# Design review: a helical minibinder for a bacterial DUF481 protein

## The starting design

The starting design was a helical minibinder of 89 residues, modelled against a bacterial DUF481 domain-containing protein.

Target sequence: MKLNSKIIGLAVTLLGGFGMADAGASTQIEAGYLGFTSATRDDNPGAFNQSFVALSHFSRDERNTFYQMLKVENPGKWVADKRVAFKSLTVWHYRLNEERTALWLQNFLGTHKHLTEDNFYLGLKQHFDCGALRFNLGLAGHYTVSQSNLTDKDYSGLSGVVFNGNSYYDLPVFPKGWKLNLDYTAALGRDHEHAAVFGYDDDYGHQLFAAVSGPLAQDLSLKLQLTHYKSWGTAPNDGLEYSFSLRYAF

Starting binder: MDISKQFLLIVIKLLSEKGSKKAKLMLFQVLAIFFGDDDDDDIAEKLLYLSQNEKSFSDFVDAVVKLLESSDDDDDDVESTFKSLLKSF

Binder helices 1 and 2 lay across a largely hydrophobic face of the target's strands. Binder Phe7 and Val30 sat centrally, near target Val53. At one end, binder Leu14, Leu15, Lys18 and Met26 surrounded target Tyr248 and Phe250. At the other, binder Leu8, Phe34, Phe35, Leu68 and Val78 gathered around target Trp78.

All structures and outcomes here are predictions, and none was tested by experiment. Each round mutated the binder and compared the result with the parent sequence, meaning the best design up to that point.

## The central strands and the target's Trp78 patch

Round 1 tested p.Phe7Trp in helix 1, where the phenyl ring rested on target Val53, Ala54, Leu55, Leu70 and Val72. The calculation strongly disfavored it and gave no reliable pose. The larger indole probably did not fit this site.

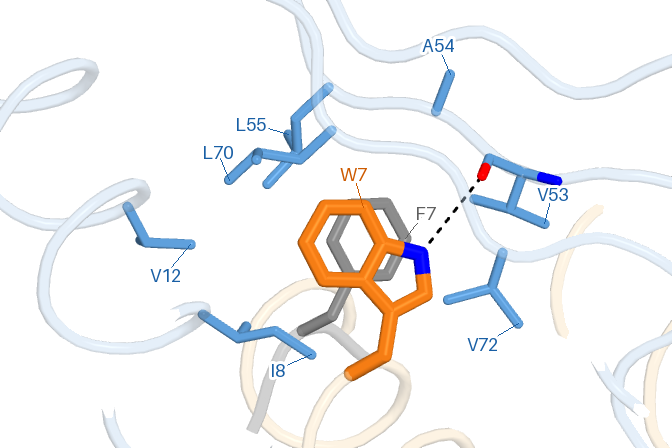
The p.Phe7Trp site near target Val53, Leu55, Leu70 and Val72, with the old side chain gray, the new one orange and target residues blue. In every panel, a dashed line is a polar contact in that particular model; the text goes by what most predictions agree on, which may be fewer bonds.

In round 2, p.Glu79Arg reversed the charge of a helix 5 residue that only grazed target Val79. The predicted effect was neutral. Arginine reached target Trp78, but binder Leu8, Phe34 and Phe35 lost touch with that ring, perhaps cancelling any gain.

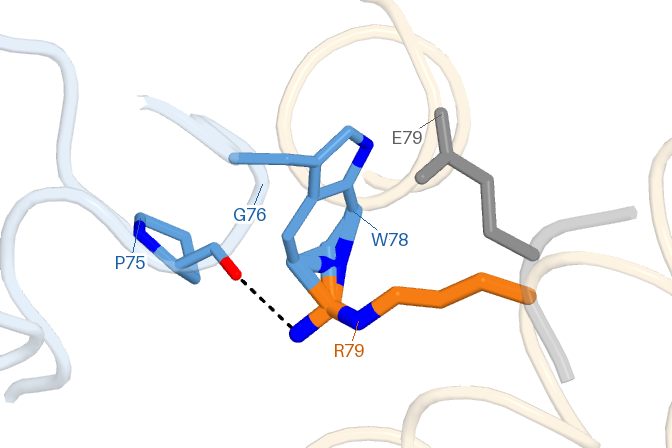
The p.Glu79Arg site near target Pro75, Gly76 and Trp78, with the old binder superposed on the new pose.

Round 3 made p.Val30Leu in helix 2, where valine lay against target Val53. This variant was predicted to bind much worse. No dependable pose emerged, suggesting little room for a longer side chain between helix and sheet.

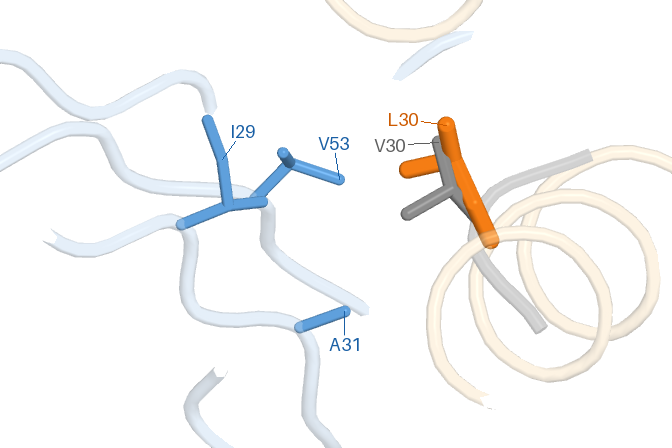
The p.Val30Leu site with target Ile29, Ala31 and Val53.

Round 4 introduced p.Ser4Tyr, replacing a helix 1 serine that scarcely reached target Val72. The calculation favored it, and it became the parent sequence. Tyrosine contacted target Val72, Trp78, Val84, Ala85 and Phe86. Filling this space apparently outweighed the contacts lost between binder Leu8 and target Trp78 and between binder Ile33 and target Ala31.

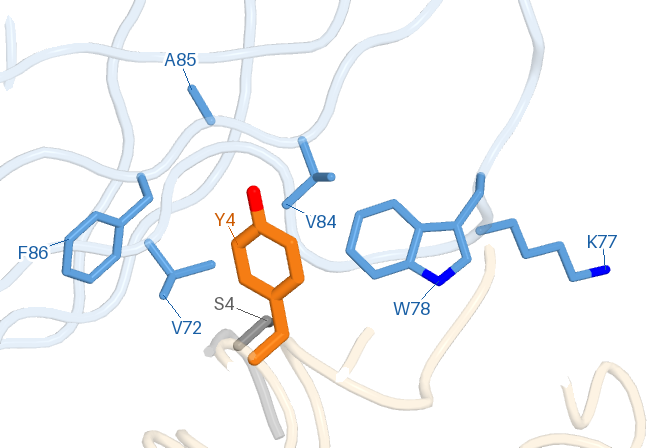
The p.Ser4Tyr site among target Val72, Trp78, Val84, Ala85 and Phe86.

## The two ends of the binding face

Round 5 combined p.Leu15Lys/p.Ile33Leu/p.Asp37Asn. Leu15 had touched target Ile29, Tyr248 and Phe250; Ile33 had touched target Ser51, Val53 and Pro75; and Asp37, in a loop, had formed a salt bridge with target Lys77. The predicted effect was strongly negative, and the pose was uncertain. A charge in a hydrophobic patch or the loss of the salt bridge could have been responsible, but this round could not separate the mutations.

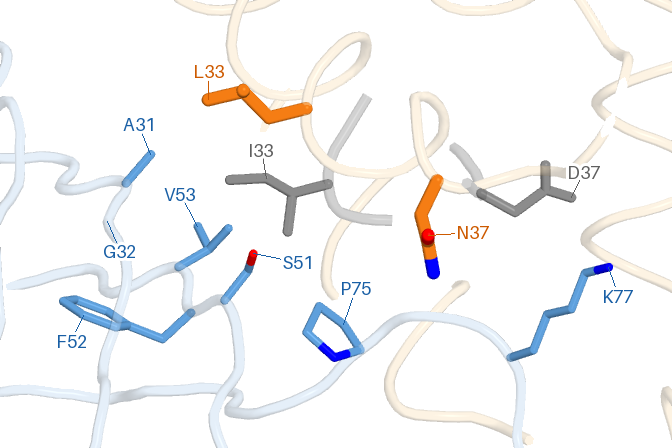
The p.Ile33Leu/p.Asp37Asn sites near target Ser51, Val53, Pro75 and Lys77, with the variant overlaid on the earlier pose.

In round 6, p.Leu14Ile/p.Leu15Met/p.Lys18Leu changed the end of helix 1. All three original residues met target Phe250; Leu14 also met target Ile29 and Leu55, Leu15 target Ile29 and Tyr248, and Lys18 target Tyr248. Predicted binding was far worse. Met15 kept its partners, but Ile14 and Leu18 retained only Phe250, while binder Met26 traded target Leu246 for Glu30. Hydrophobicity alone seemed insufficient without the right reach and shape.

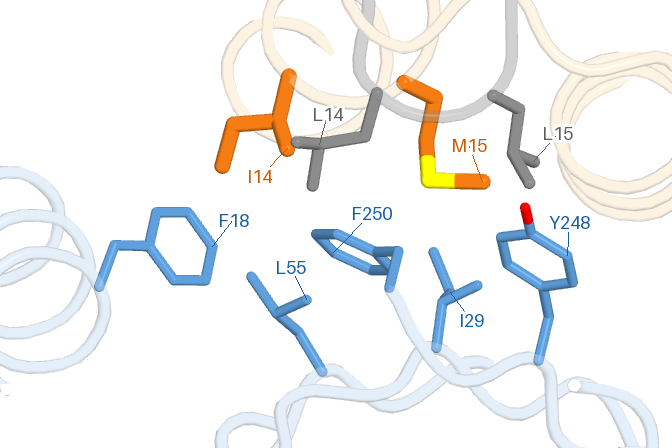
The p.Leu14Ile/p.Leu15Met sites with target Ile29, Leu55, Tyr248 and Phe250.

Round 7 took p.Ile33Leu alone, at the helix 2 position facing target Ser51, Val53 and Pro75. It was predicted to bind better and was carried forward. Leucine kept Ser51 and Val53, left Pro75 and made a backbone hydrogen bond with target Gly76. Binder Tyr4 also gained a hydrogen bond to the backbone of target Phe86. Removing the beta branch may have let the helix settle, and the result pointed to the other two mutations as the trouble in round 5.

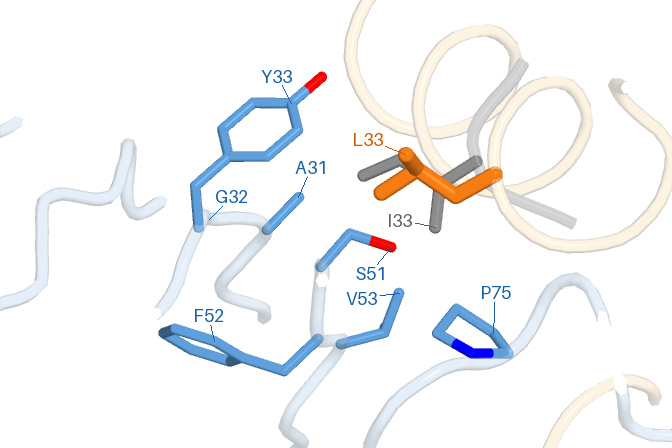
The p.Ile33Leu site with target Tyr33, Ser51, Val53 and Pro75.

Round 8 tested p.Ile43Val in helix 3, at a residue with no persistent target contact. The calculation was indifferent, and the parent sequence stood. Valine also stayed clear of the target, which likely explained the tolerance.

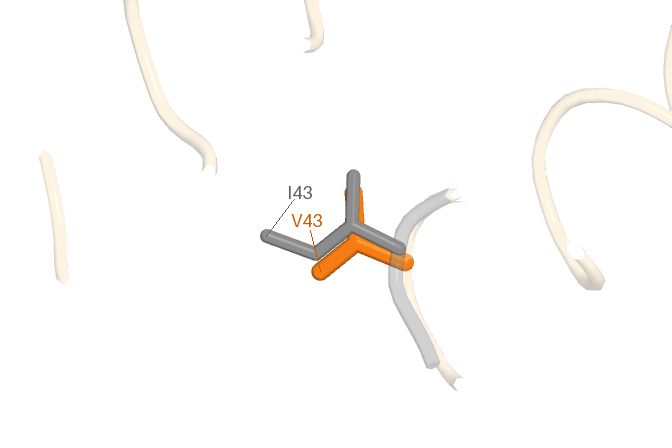
The p.Ile43Val site, with no target residue near enough to draw.

In round 9, p.Leu15Val shortened the side chain spanning target Ile29, Tyr248 and Phe250. It was heavily disfavored by the calculation. Valine reached only Phe250, and binder Lys18 lost target Tyr248. Leucine's length and shape therefore appeared important for holding this cluster together.

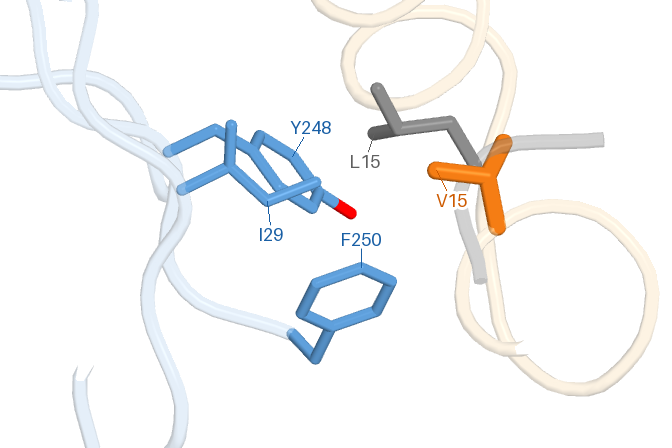
The p.Leu15Val site with target Ile29, Tyr248 and Phe250.

Round 10 joined p.Ile3Leu/p.Leu15Met/p.Ala23Trp. Ile3 had contacted target Leu3, Ile8 and Phe86, Leu15 had occupied the cluster just described, and Ala23 had sat against target Tyr248. The variant was predicted to bind far worse and could not be placed reliably. Crowding by tryptophan was plausible, though either other mutation might have contributed.

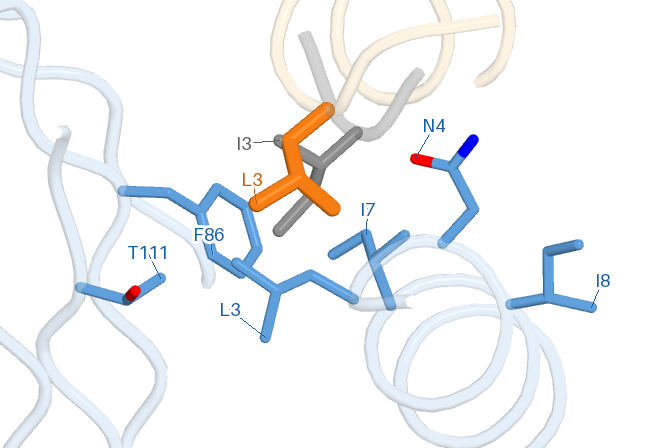
The p.Ile3Leu site with target Leu3, Ile7, Ile8 and Phe86.

Round 11 applied p.Ile3Phe/p.Lys5Trp/p.Lys22Gln. Besides Ile3, this replaced Lys5, which leaned on target Trp78, and Lys22, which touched target Tyr248 and hydrogen-bonded to the backbone of target Gln218. The predicted effect was sharply negative. Without a trustworthy pose, overcrowding by the two new rings remained only a guess.

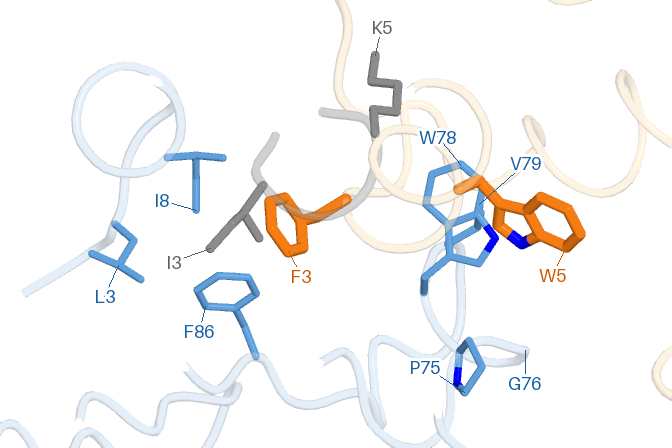
The p.Ile3Phe/p.Lys5Trp sites near target Leu3, Ile8, Trp78 and Phe86, with the variant overlaid on the earlier pose.

Round 12 brought p.Leu14Met/p.Lys22Pro/p.Tyr49Lys. Leu14 lay on target Leu55 and Phe250, Lys22 engaged target Gln218 and Tyr248, and Tyr49 in helix 3 had no lasting target contact. The calculation favored the combination, making it the new parent sequence. Met14 kept both partners, Pro22 kept only Tyr248, and Lys49 stayed off the target. Binder Met26 gained target Arg247, while binder Ser20 lost its hydrogen bond to Tyr248. Methionine's flexibility or proline's stiffening of the start of helix 2 may have helped, but no mutation could be credited individually.

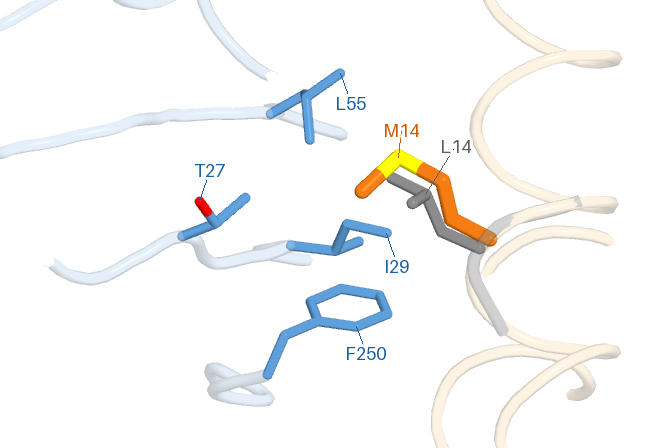
The p.Leu14Met site with target Thr27, Ile29, Leu55 and Phe250.

## The central strands and the rim

Round 13 tested p.Phe7Thr, removing the ring that covered target Val53, Ala54, Leu55, Leu70 and Val72. Much worse binding was predicted. Threonine touched only Val72, and binder Tyr4 lost its hydrogen bonds to the backbone of target Val84 and Phe86. Together with round 1, this suggested a site closely matched to a phenyl ring.

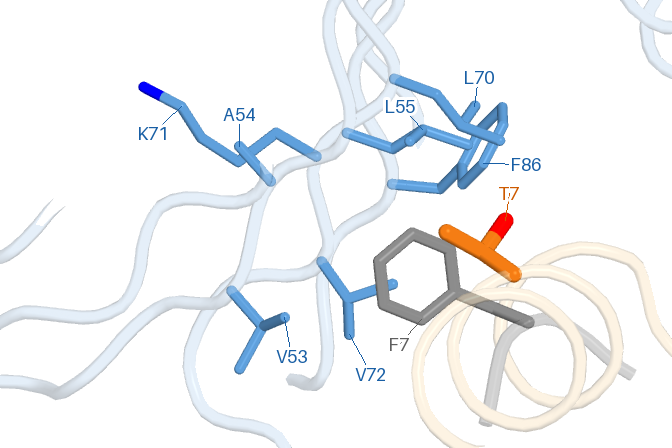
The p.Phe7Thr site with target Val53, Leu55, Leu70 and Val72.

In round 14, p.Lys18Arg replaced the lysine lying along target Tyr248 and Phe250. The predicted effect was negligible, so lysine stayed. Arginine kept both contacts, probably because either long, cationic side chain could lie against aromatic rings.

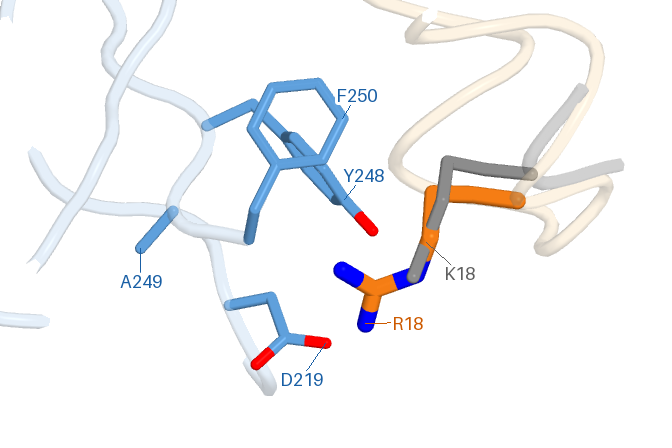
The p.Lys18Arg site with target Asp219, Tyr248 and Phe250.

Round 15 made p.Leu33Phe, where leucine touched target Tyr33, Ser51 and Val53 and bonded through its backbone to target Gly76. The calculation neither favored nor disfavored it, and leucine was retained. Phenylalanine preserved these interactions and added target Ala31 and Gly32. The position evidently had room, but the contacts did not explain the lack of gain.

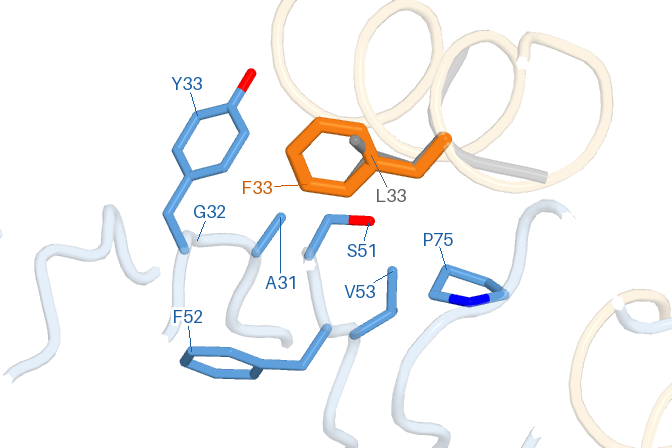
The p.Leu33Phe site with target Ala31, Gly32, Tyr33, Ser51 and Val53.

Round 16 introduced p.Ile10Thr at a helix 1 residue touching target Val12. Predicted binding was about the same, and the mutation was not kept. Threonine still met Val12, and binder Gln6 gained a hydrogen bond to target Thr13. This peripheral site seemed to accept a more polar branched residue.

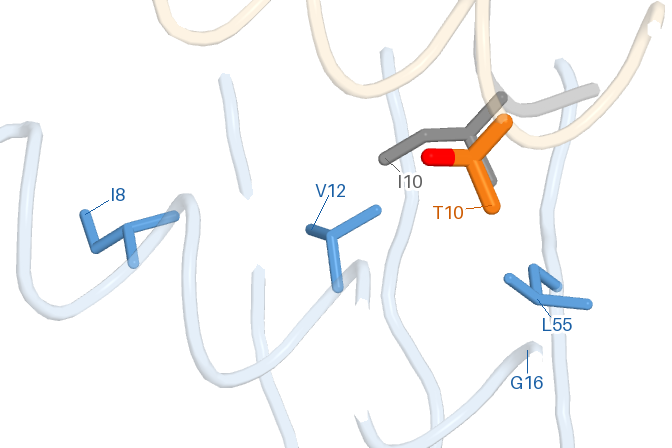
The p.Ile10Thr site with target Ile8, Val12, Gly16 and Leu55.

Round 17 combined p.Lys18Arg/p.Ser20Thr/p.Gln52Glu. Lys18 rested on target Tyr248 and Phe250, Ser20 in the following loop brushed Tyr248, and Gln52 in helix 3 had no stable target contact. The predicted effect was neutral, leaving the parent sequence unchanged. Each replacement behaved like its predecessor, as might be expected of conservative changes, although binder Lys5 lost target Trp78.

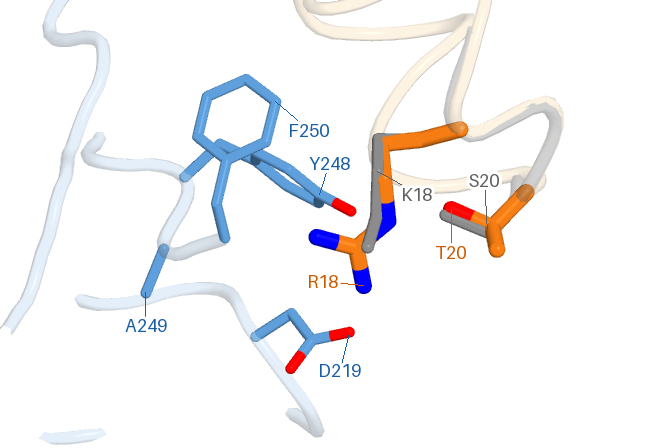
The p.Lys18Arg/p.Ser20Thr sites with target Asp219, Tyr248 and Phe250.

Round 18 tested p.Asp2Pro/p.Phe7Tyr/p.Ala23Gly. Asp2 had no regular target partner, Phe7 filled the central site, and Ala23 touched target Tyr248. The variant was predicted to bind worse. Pro2 remained off the target, and Tyr7 hydrogen-bonded to the backbone of target Val53, Leu55 and Leu70. However, Gly23 hardly reached Tyr248, binder Tyr4 lost its bond to target Val84, and binder Leu68 left target Trp78. Burying a hydroxyl or loosening helix 2 with glycine may have outweighed the new bonds; neither was tested alone.

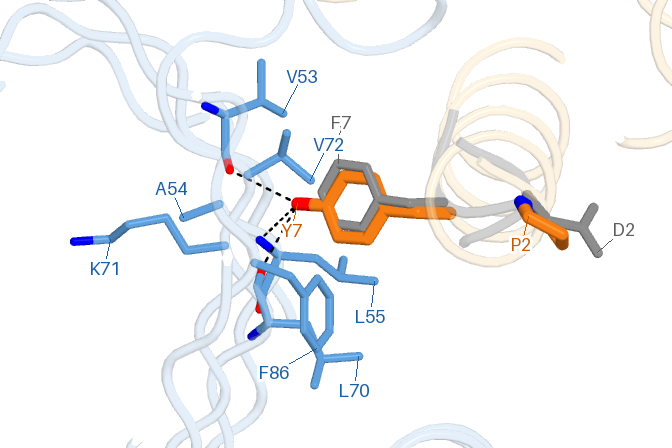
The p.Asp2Pro/p.Phe7Tyr sites, with target Val53, Leu55, Leu70, Val72 and Phe86 drawn.

## The resulting interface

The best design came from round 12 and carried p.Ser4Tyr/p.Leu14Met/p.Lys22Pro/p.Ile33Leu/p.Tyr49Lys. It was predicted to bind far better than the starting design, with a confidently modelled interface.

Final binder: MDIYKQFLLIVIKMLSEKGSKPAKLMLFQVLALFFGDDDDDDIAEKLLKLSQNEKSFSDFVDAVVKLLESSDDDDDDVESTFKSLLKSF

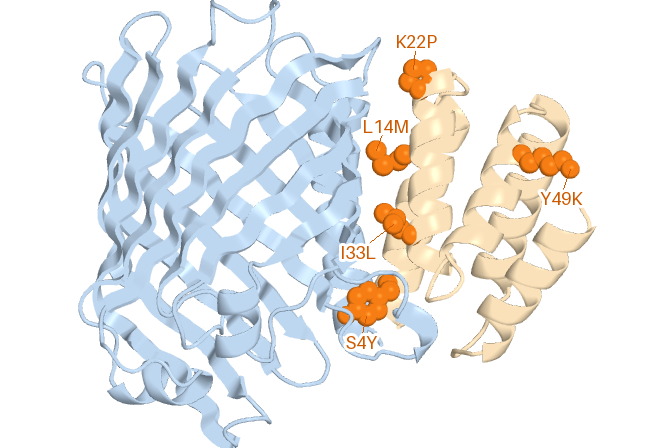
The whole final complex, with the target pale blue, the binder pale orange and side chains differing from the start shown as orange spheres.

The predictions favored closely fitted hydrophobic side chains across the target's strands. At the center, they preferred binder Phe7 on target Val53, Leu55, Leu70 and Val72, and a compact Val30 against target Val53. Toward target Trp78, they favored binder Tyr4, which combined ring packing with hydrogen bonds to the target backbone, and leucine or phenylalanine over isoleucine at position 33. Binder Phe34 and Phe35 also contacted Trp78 but were never varied.

At target Tyr248 and Phe250, the predictions favored binder Leu15 and accepted lysine or arginine at position 18. Binder Met14, Pro22 and Lys49 were supported only as a set, and the salt bridge from binder Asp37 to target Lys77 was never tested in isolation. Conservative changes at the rim or away from the target made little predicted difference.

The changes the predictions most clearly advised against were a much larger or smaller residue at binder position 7, a longer one at 30 and a shorter one at 15. Extra bulk at 3, 5 or 23 and a charge at 15 were also suspect, though only from combined mutations.